User: Which surface does this nanobody cover on its target, the AgmX/PglI C-terminal domain-containing protein from Archangium?

Target sequence: VPPAAEPPSSIEEGEEPMPELPPGTWDPEEVRVALRAVQPLVRECLVDAALRHPGAQTVRLRFTLEARGERGGFQRPEVVESTLQDPFVLACLLDAFADTQFSAPPGKAPLTLTHPFHFRPRKDGGP

Starting nanobody: EVQLVESGGGLVQAGGSLRLSCAASGSDFESFFSRWYRQAPGKQRELVASISHRGSTAYVDSVKGRFTISRDNAENTLYLQMNSLKPEDTAVYYCWDRDRNRPGTDYWGQGTQVTVSS

Folding the sequences together gives this model.
Amino acid sequence: VPPAAEPPSSIEEGEEPMPELPPGTWDPEEVRVALRAVQPLVRECLVDAALRHPGAQTVRLRFTLEARGERGGFQRPEVVESTLQDPFVLACLLDAFADTQFSAPPGKAPLTLTHPFHFRPRKDGGP
Amino acid sequence: EVQLVESGGGLVQAGGSLRLSCAASGSDFESFFSRWYRQAPGKQRELVASISHRGSTAYVDSVKGRFTISRDNAENTLYLQMNSLKPEDTAVYYCWDRDRNRPGTDYWGQGTQVTVSS
């Protein structure tokens, strides 16, 4: 049996436009690759958070993209704003970033970004 | 197949200590993060403590400063050191783990009873 398509998530995630990038830095598609790479672990954190927190939530993280050779990572992730006061979710998110690697072009200078994650429990599929 | 087995529960007087262990079996298992939950009779299961594979920890407010979660990755064993126990800590304690190699997959232990007498 081929891997099934991932079942619908128990959360609704908000979309966030690409942040404005400084000139001469990472190209927007390169940043999208990084953000896509962290998304599975972030989603696990957000699904868990939704089990304990009703309503729409936002957690905003600051982090630095760094590349070494053709591999990249997230350095110094930190929570800069959160509608949640839930240490489990915040620690989960920071570790998701710290644990994620992605394909990155060589020779890029580090780039610091702030990115929000918006989510809420899915009303018709929640616990 | 991964199995989690808790041990270390028991009866203890208030102010005492217990150390819970949760041994994981399974040759391909790697933890993304590990947790202890507890459930008192007639109450909902609550998250008590978590630790990531990188060692970051978090705790529910009611146990901060009294409980310490830790993990021995070489032995694939999760611990909960519980100090200054209170009757309110009486519950069945469950370990839980998220499989890093199989996203969305988690495992539960069978539980170990902790009873704190006044």

Reply: It covers a helical surface. One stretch of the target presents L41, E44, D48 and R52, which the binder approaches with CDR1 and CDR3. Another runs from the nonpolar P87, F88, A91 and C92 to the acidic D95 and D99, and mainly faces CDR2. Numbering is sequential along each chain, with no antibody scheme. All structures and effects here come from a structural model, so they are plausible predictions that remain unverified.

User: Call the best design at any point the parent sequence. What does the swap R54->K in the binder's CDR2 do?

Reply: Predicted binding is essentially unchanged. R54 rests against target A98 and D99, whereas lysine only grazes them and the binder shifts. That contact seems to matter little here, and the parent sequence stays.

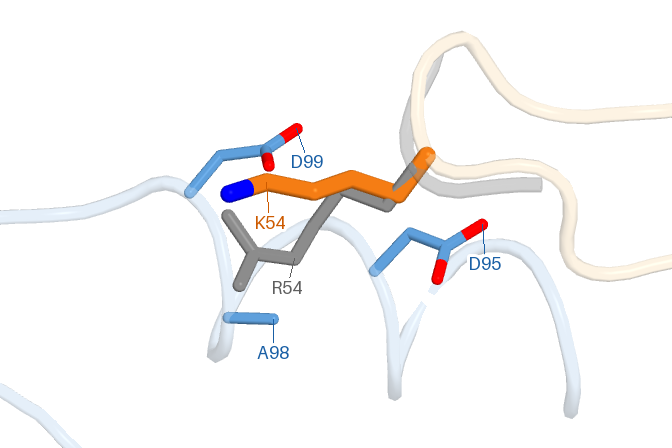
R54->K beside target D95, A98 and D99, with the old side chain gray, the new one orange and target residues blue. Throughout, dashed lines are the polar contacts of just the one model drawn; the description keeps to bonds found in a majority of the models.

User: What about S52->D, in the same loop?

Reply: Predicted affinity is lower. Serine donates a hydrogen bond to target D95, and with aspartate the model cannot place the binder reliably. Repulsion between neighboring carboxylates is a likely cause. S52 stays.

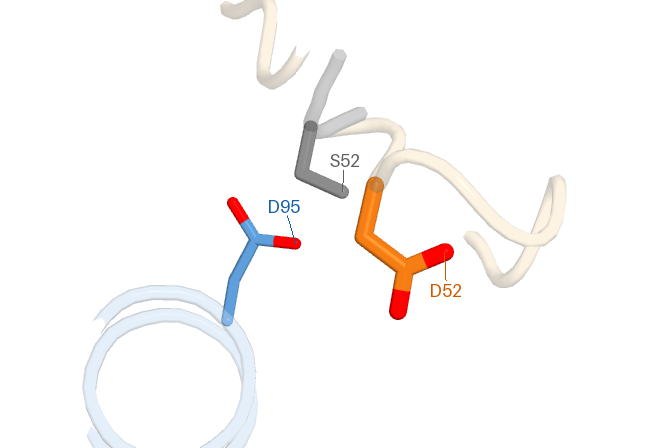
S52->D and target D95.

User: And removing a side chain with R54->G?

Reply: The variant is about as likely to bind, by the model. Contact with target A98 and D99 disappears, glycine just brushes D95, and the pose moves. The arginine appears dispensable in this setting, but without a gain the swap is left out.

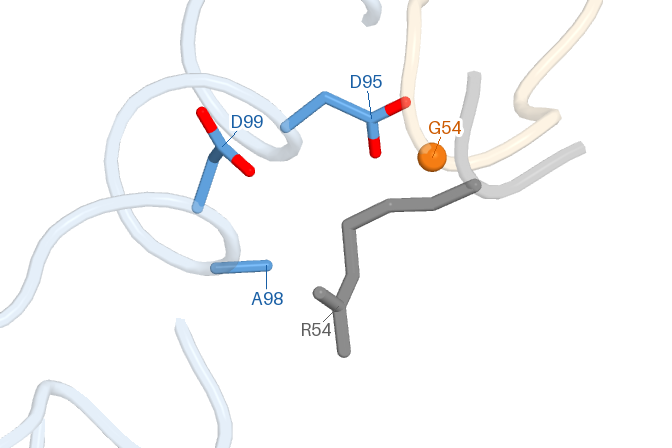
R54->G with target D95, A98 and D99.

User: How does A58->I in CDR2 fare?

Reply: It is predicted to destabilize the complex. Alanine lies against target P87 and F88, while the isoleucine variant has no dependable placement. The branched side chain may need more room than this spot offers, so alanine remains.

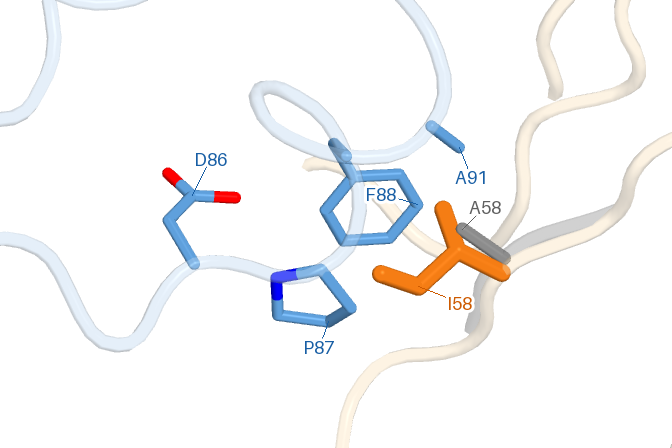
A58->I, laid onto the earlier design's pose, with target D86, P87, F88 and A91.

User: Suppose S52->D comes with R100->Y in CDR3?

Reply: Predicted binding is greatly reduced, and neither swap is kept. Binder S52 again gives up its hydrogen bond to target D95, and no trustworthy pose emerges. R100 has no lasting target contact, so the contacts don't explain why the pair falls further than S52->D alone.

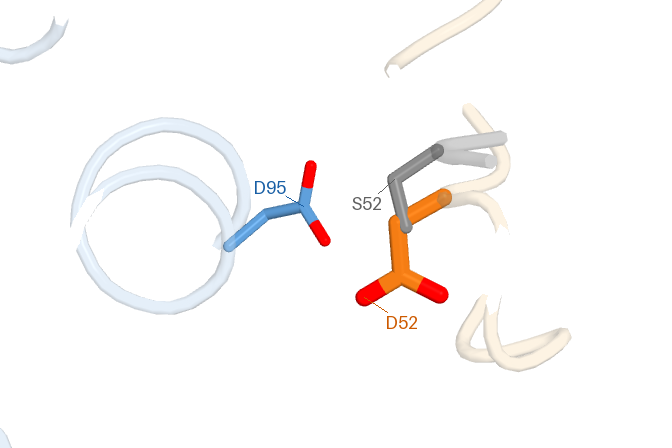
The S52->D swap of this pair, near target D95.

User: What comes of E30->D in CDR1 with S56->T in CDR2?

Reply: The modelled interface improves, and both swaps enter the parent sequence. Binder position 30 makes no persistent contact with either side chain. T56 keeps serine's hydrogen bond to target D95 and also touches A91, plausibly through its extra methyl group. That suggests an explanation, though the swaps' separate contributions are unknown.

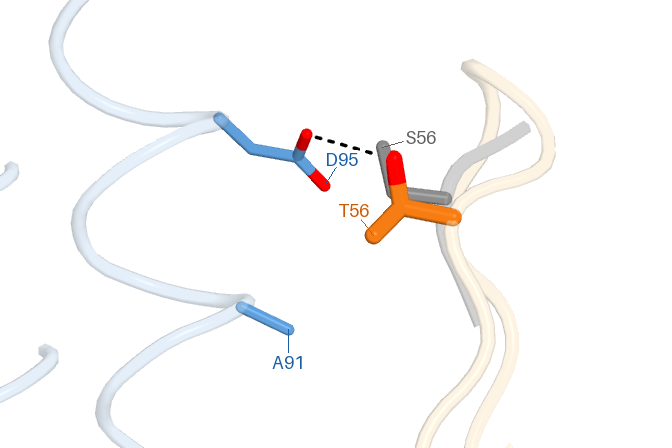
S56->T with target A91 and D95.

User: How about S50->Y in CDR2 with R98->L in CDR3?

Reply: This variant has lower predicted affinity and is set aside. S50 touches target F88, while tyrosine also reaches A91 and C92 and hydrogen-bonds to D95. Meanwhile, binder R98 trades its salt bridge with target E44 for leucine's contact with L41 and E44. Losing the charge pair may outweigh the added packing, but either swap could be responsible.

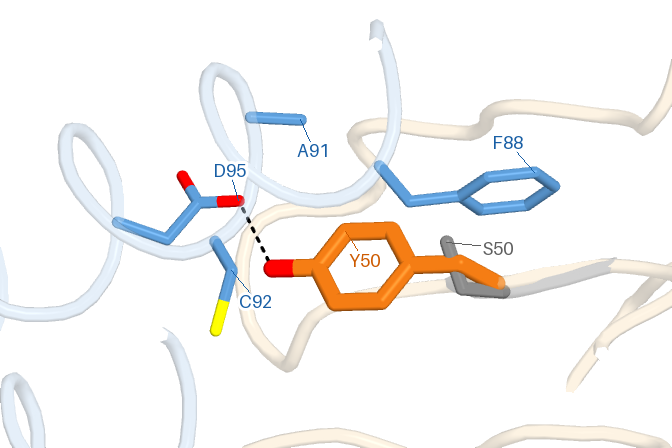
S50->Y with target F88, A91, C92 and D95, the old binder laid onto the new pose.

User: What does R54->K do in the current parent sequence?

Reply: Here predicted binding is reduced. R54 now forms a salt bridge with target D99 as well as touching A98, and lysine keeps only the A98 contact. Binder F32 picks up target A96, which apparently does not make up for the lost bridge. Arginine stays.

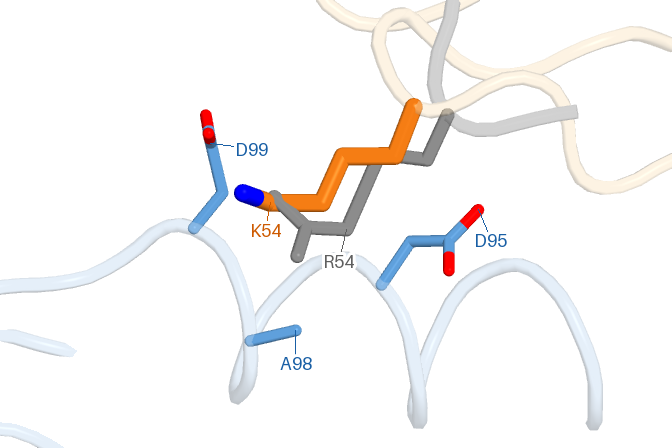
R54->K near target D95, A98 and D99.

User: And S52->Y?

Reply: Tyrosine is predicted to stabilize the complex, and it joins the parent sequence. Serine's hydrogen bond to target D95 gives way to a ring lying across A91, C92 and D95, with a hydrogen bond to the backbone of F88. The backbones of binder H53 and R54 now bond to D95, while R54 touches D99 without its salt bridge. The ring probably seats the loop so that its backbone amides can meet the carboxylate.

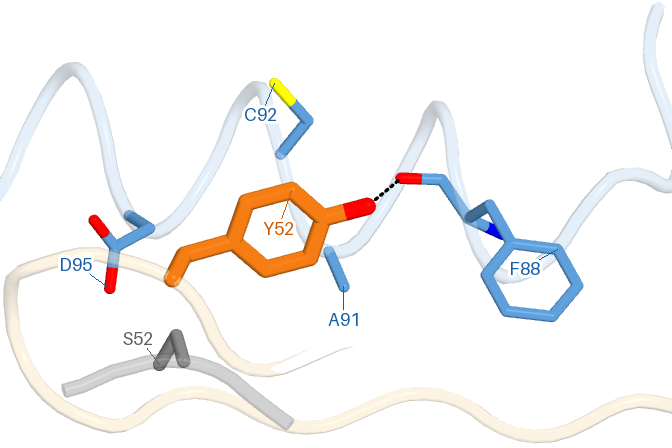
S52->Y with target F88, A91, C92 and D95.

User: What happens with a positive charge there, Y52->K?

Reply: Predicted affinity is much lower. Lysine touches target D95 but loses tyrosine's contacts with F88, A91 and C92. The backbone bonds from binder H53 and R54 to D95 vanish too, although R54 regains its salt bridge with D99. Shape seems to count for more than opposite charge here, and Y52 is retained.

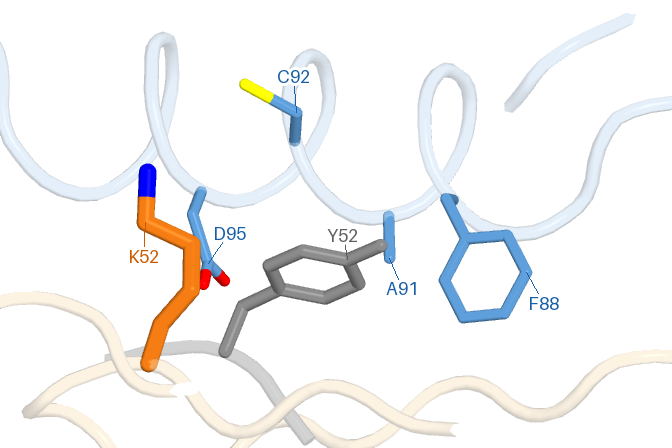
Y52->K with target F88, A91, C92 and D95.

User: What is the effect of A58->L?

Reply: The modelled interface deteriorates sharply. Alanine sits against target P87 and F88, but leucine ends up by D48, L51 and R52, with the binder in a different pose. Together with the isoleucine result, this suggests the original arrangement has room only for a small residue. A58 stays.

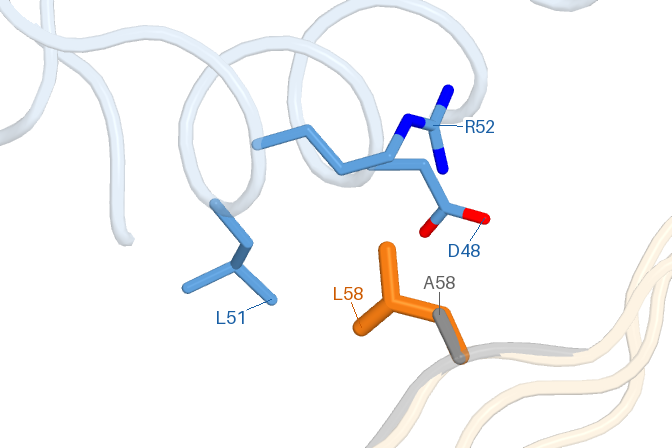
A58->L with target D48, L51 and R52, the old binder laid onto the new pose.

User: And R35->K in CDR1 together with H53->M in CDR2?

Reply: The pair is less likely to bind, by the model, and is dropped. K35 preserves the salt bridge to target D48 and avoids arginine's closeness to the positive target R52. M53 keeps the backbone bond to D95 and still touches D99, but lacks histidine's hydrogen bond to it. Binder F33 gains contact with target C92, while binder G55 loses its backbone bond to D95. The missing hydrogen bonds may be the cost, though neither swap can be singled out.

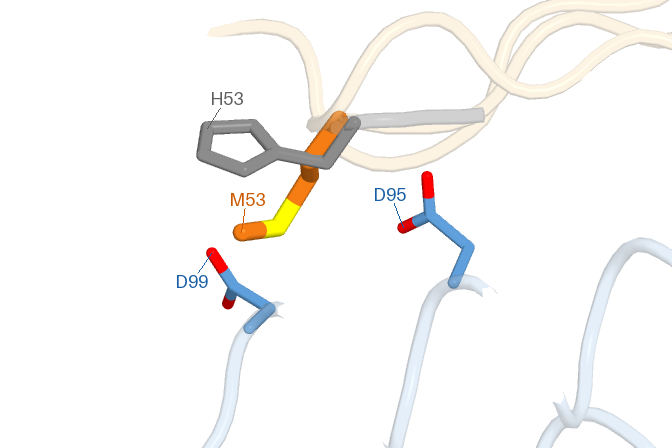
H53->M with target D95 and D99.

User: How does R54->K fare alongside Y52?

Reply: Predicted affinity is higher, so K54 is carried forward. Both residues bond to target D95 through the backbone and lie against D95, A98 and D99, so the contacts don't explain the gain. Arginine has no salt bridge to lose here, which may be why the earlier penalty is absent. The same swap can be neutral, harmful or helpful in the model, depending on its surroundings.

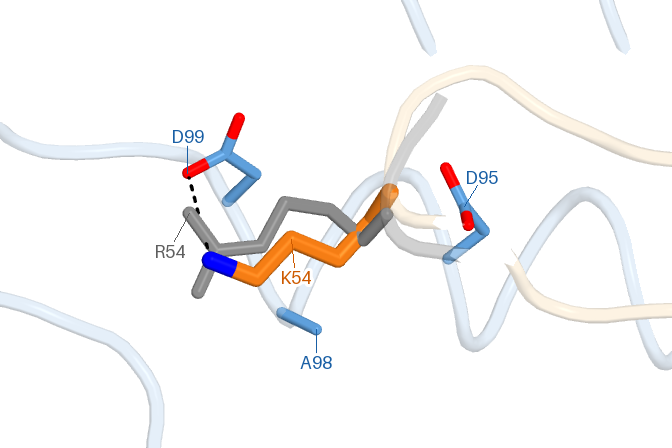
R54->K against target D95, A98 and D99.

User: What about Y52->T?

Reply: It is predicted to destabilize the complex severely. Threonine hydrogen-bonds to target D95, as serine does, but gives up the contacts with F88, A91 and C92. Binder G55 and T56 also lose their hydrogen bonds to D95. This supports the idea that the ring positions the whole loop, and tyrosine stays.

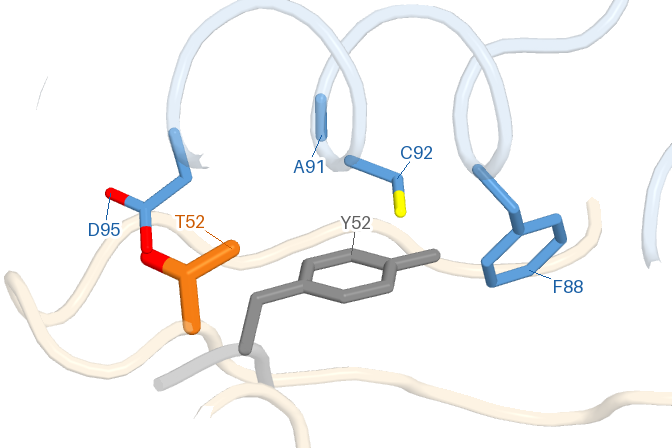
Y52->T with target F88, A91, C92 and D95.

User: What does reversing a charge with R35->E do?

Reply: Predicted binding is reduced. The salt bridge with target D48 becomes a meeting of negative charges. Binder F32 also leaves target L41 and E44, while framework L47 gains contact with target R52. Pairing with D48 appears to matter more than escaping the positive charge of target R52, so R35 remains.

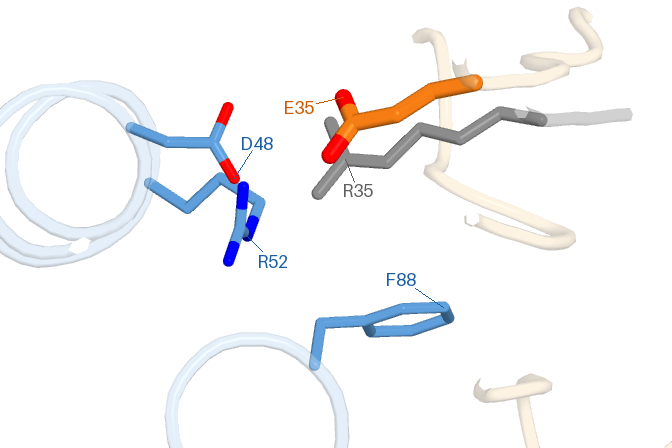
R35->E with target D48, R52 and F88.

User: And the same reversal in CDR3, R102->E?

Reply: Predicted affinity is about the same. Neither side chain keeps in contact with the target, which probably explains why charge matters so little here. The parent sequence keeps R102.

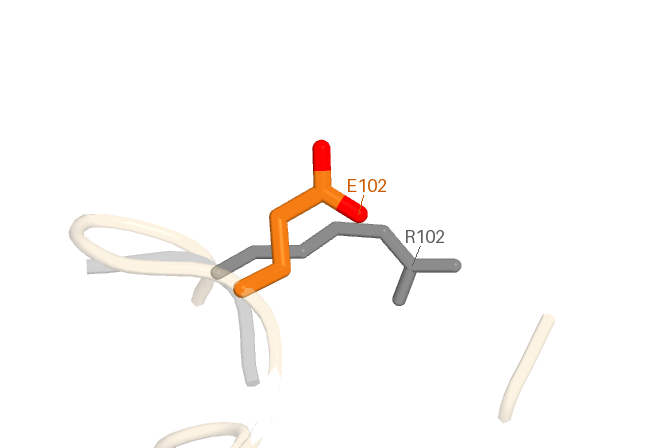
R102->E, with no target residue close enough to be drawn.

User: How do S50->M and Y59->R in CDR2 do together?

Reply: By the model, this variant is far less likely to bind, and it is discarded. In the parent sequence, S50 meets target F88 and Y59 skims P87 and F88. After the swaps, the binder's placement is uncertain. Methionine might crowd F88, or arginine might unsettle the loop, but the effects can't be separated.

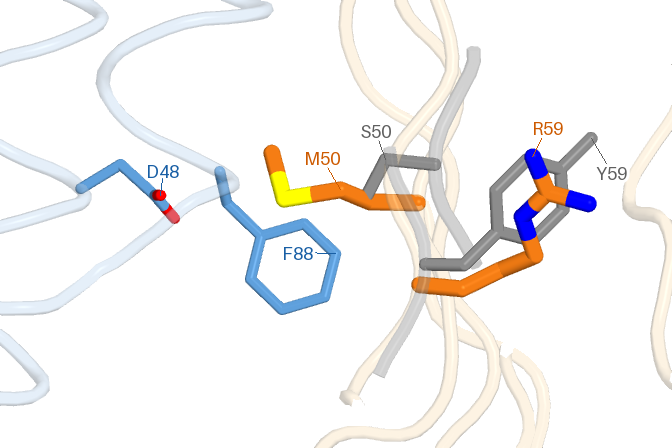
S50->M and Y59->R with target D48 and F88.

User: What about Y52->T combined with T56->S?

Reply: The modelled interface deteriorates greatly, so the parent sequence stands. The binder shifts, and T52 touches only target F88. S56 merely grazes F88 and A91, without threonine's hydrogen bonds to D95. Binder H53 loses its backbone bond to target D95, K54 leaves D99, and F32 leaves E44. Since Y52->T alone causes a large predicted loss, this says little about T56->S itself.

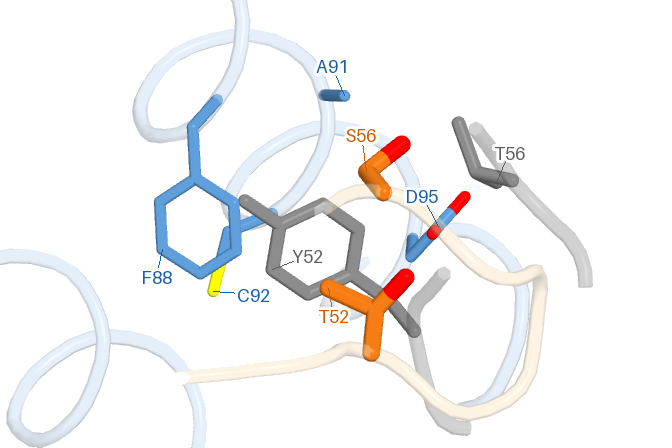
Y52->T and T56->S with target F88, A91, C92 and D95.

User: Which design is best overall?

Reply: It is the one carrying E30->D, S52->Y, R54->K and S56->T. Its predicted binding is greatly improved over the start, and the model is confident about its interface.

Final nanobody: EVQLVESGGGLVQAGGSLRLSCAASGSDFDSFFSRWYRQAPGKQRELVASIYHKGTTAYVDSVKGRFTISRDNAENTLYLQMNSLKPEDTAVYYCWDRDRNRPGTDYWGQGTQVTVSS

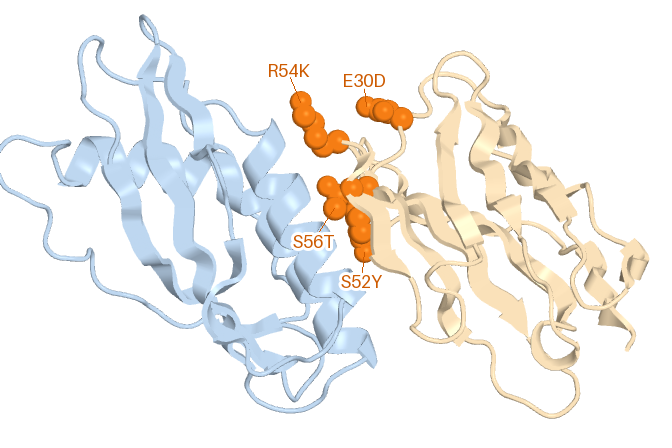
The whole final complex, with the target pale blue, the binder pale orange and side chains that differ from the start as orange spheres.

User: So what does this target want from a binder?

Reply: The predictions favor a CDR2 loop wrapped around target D95, offering backbone hydrogen bonds from binder residues 53 to 56 and the hydroxyl of T56. Tyrosine at binder position 52 appears to anchor it, covering target A91 and C92 and bonding to the backbone of F88. Lysine is preferred at binder position 54 once that tyrosine is present.

Around target P87 and F88, the predictions favor a small residue at binder position 58, with S50 and L47 completing the contact. On the other stretch, they favor positive partners for the target's acids: binder R35 for D48 and, less certainly, R98 for E44. Binder F32 and F33 add aromatic contact with target L41 and C92, though neither is varied here.

In the model, the things to avoid are acids at binder positions 35 and 52, lysine or threonine in place of Y52, and bulky residues at 58. Enlarging S50 or replacing H53 also looks risky, though that evidence comes only from paired swaps.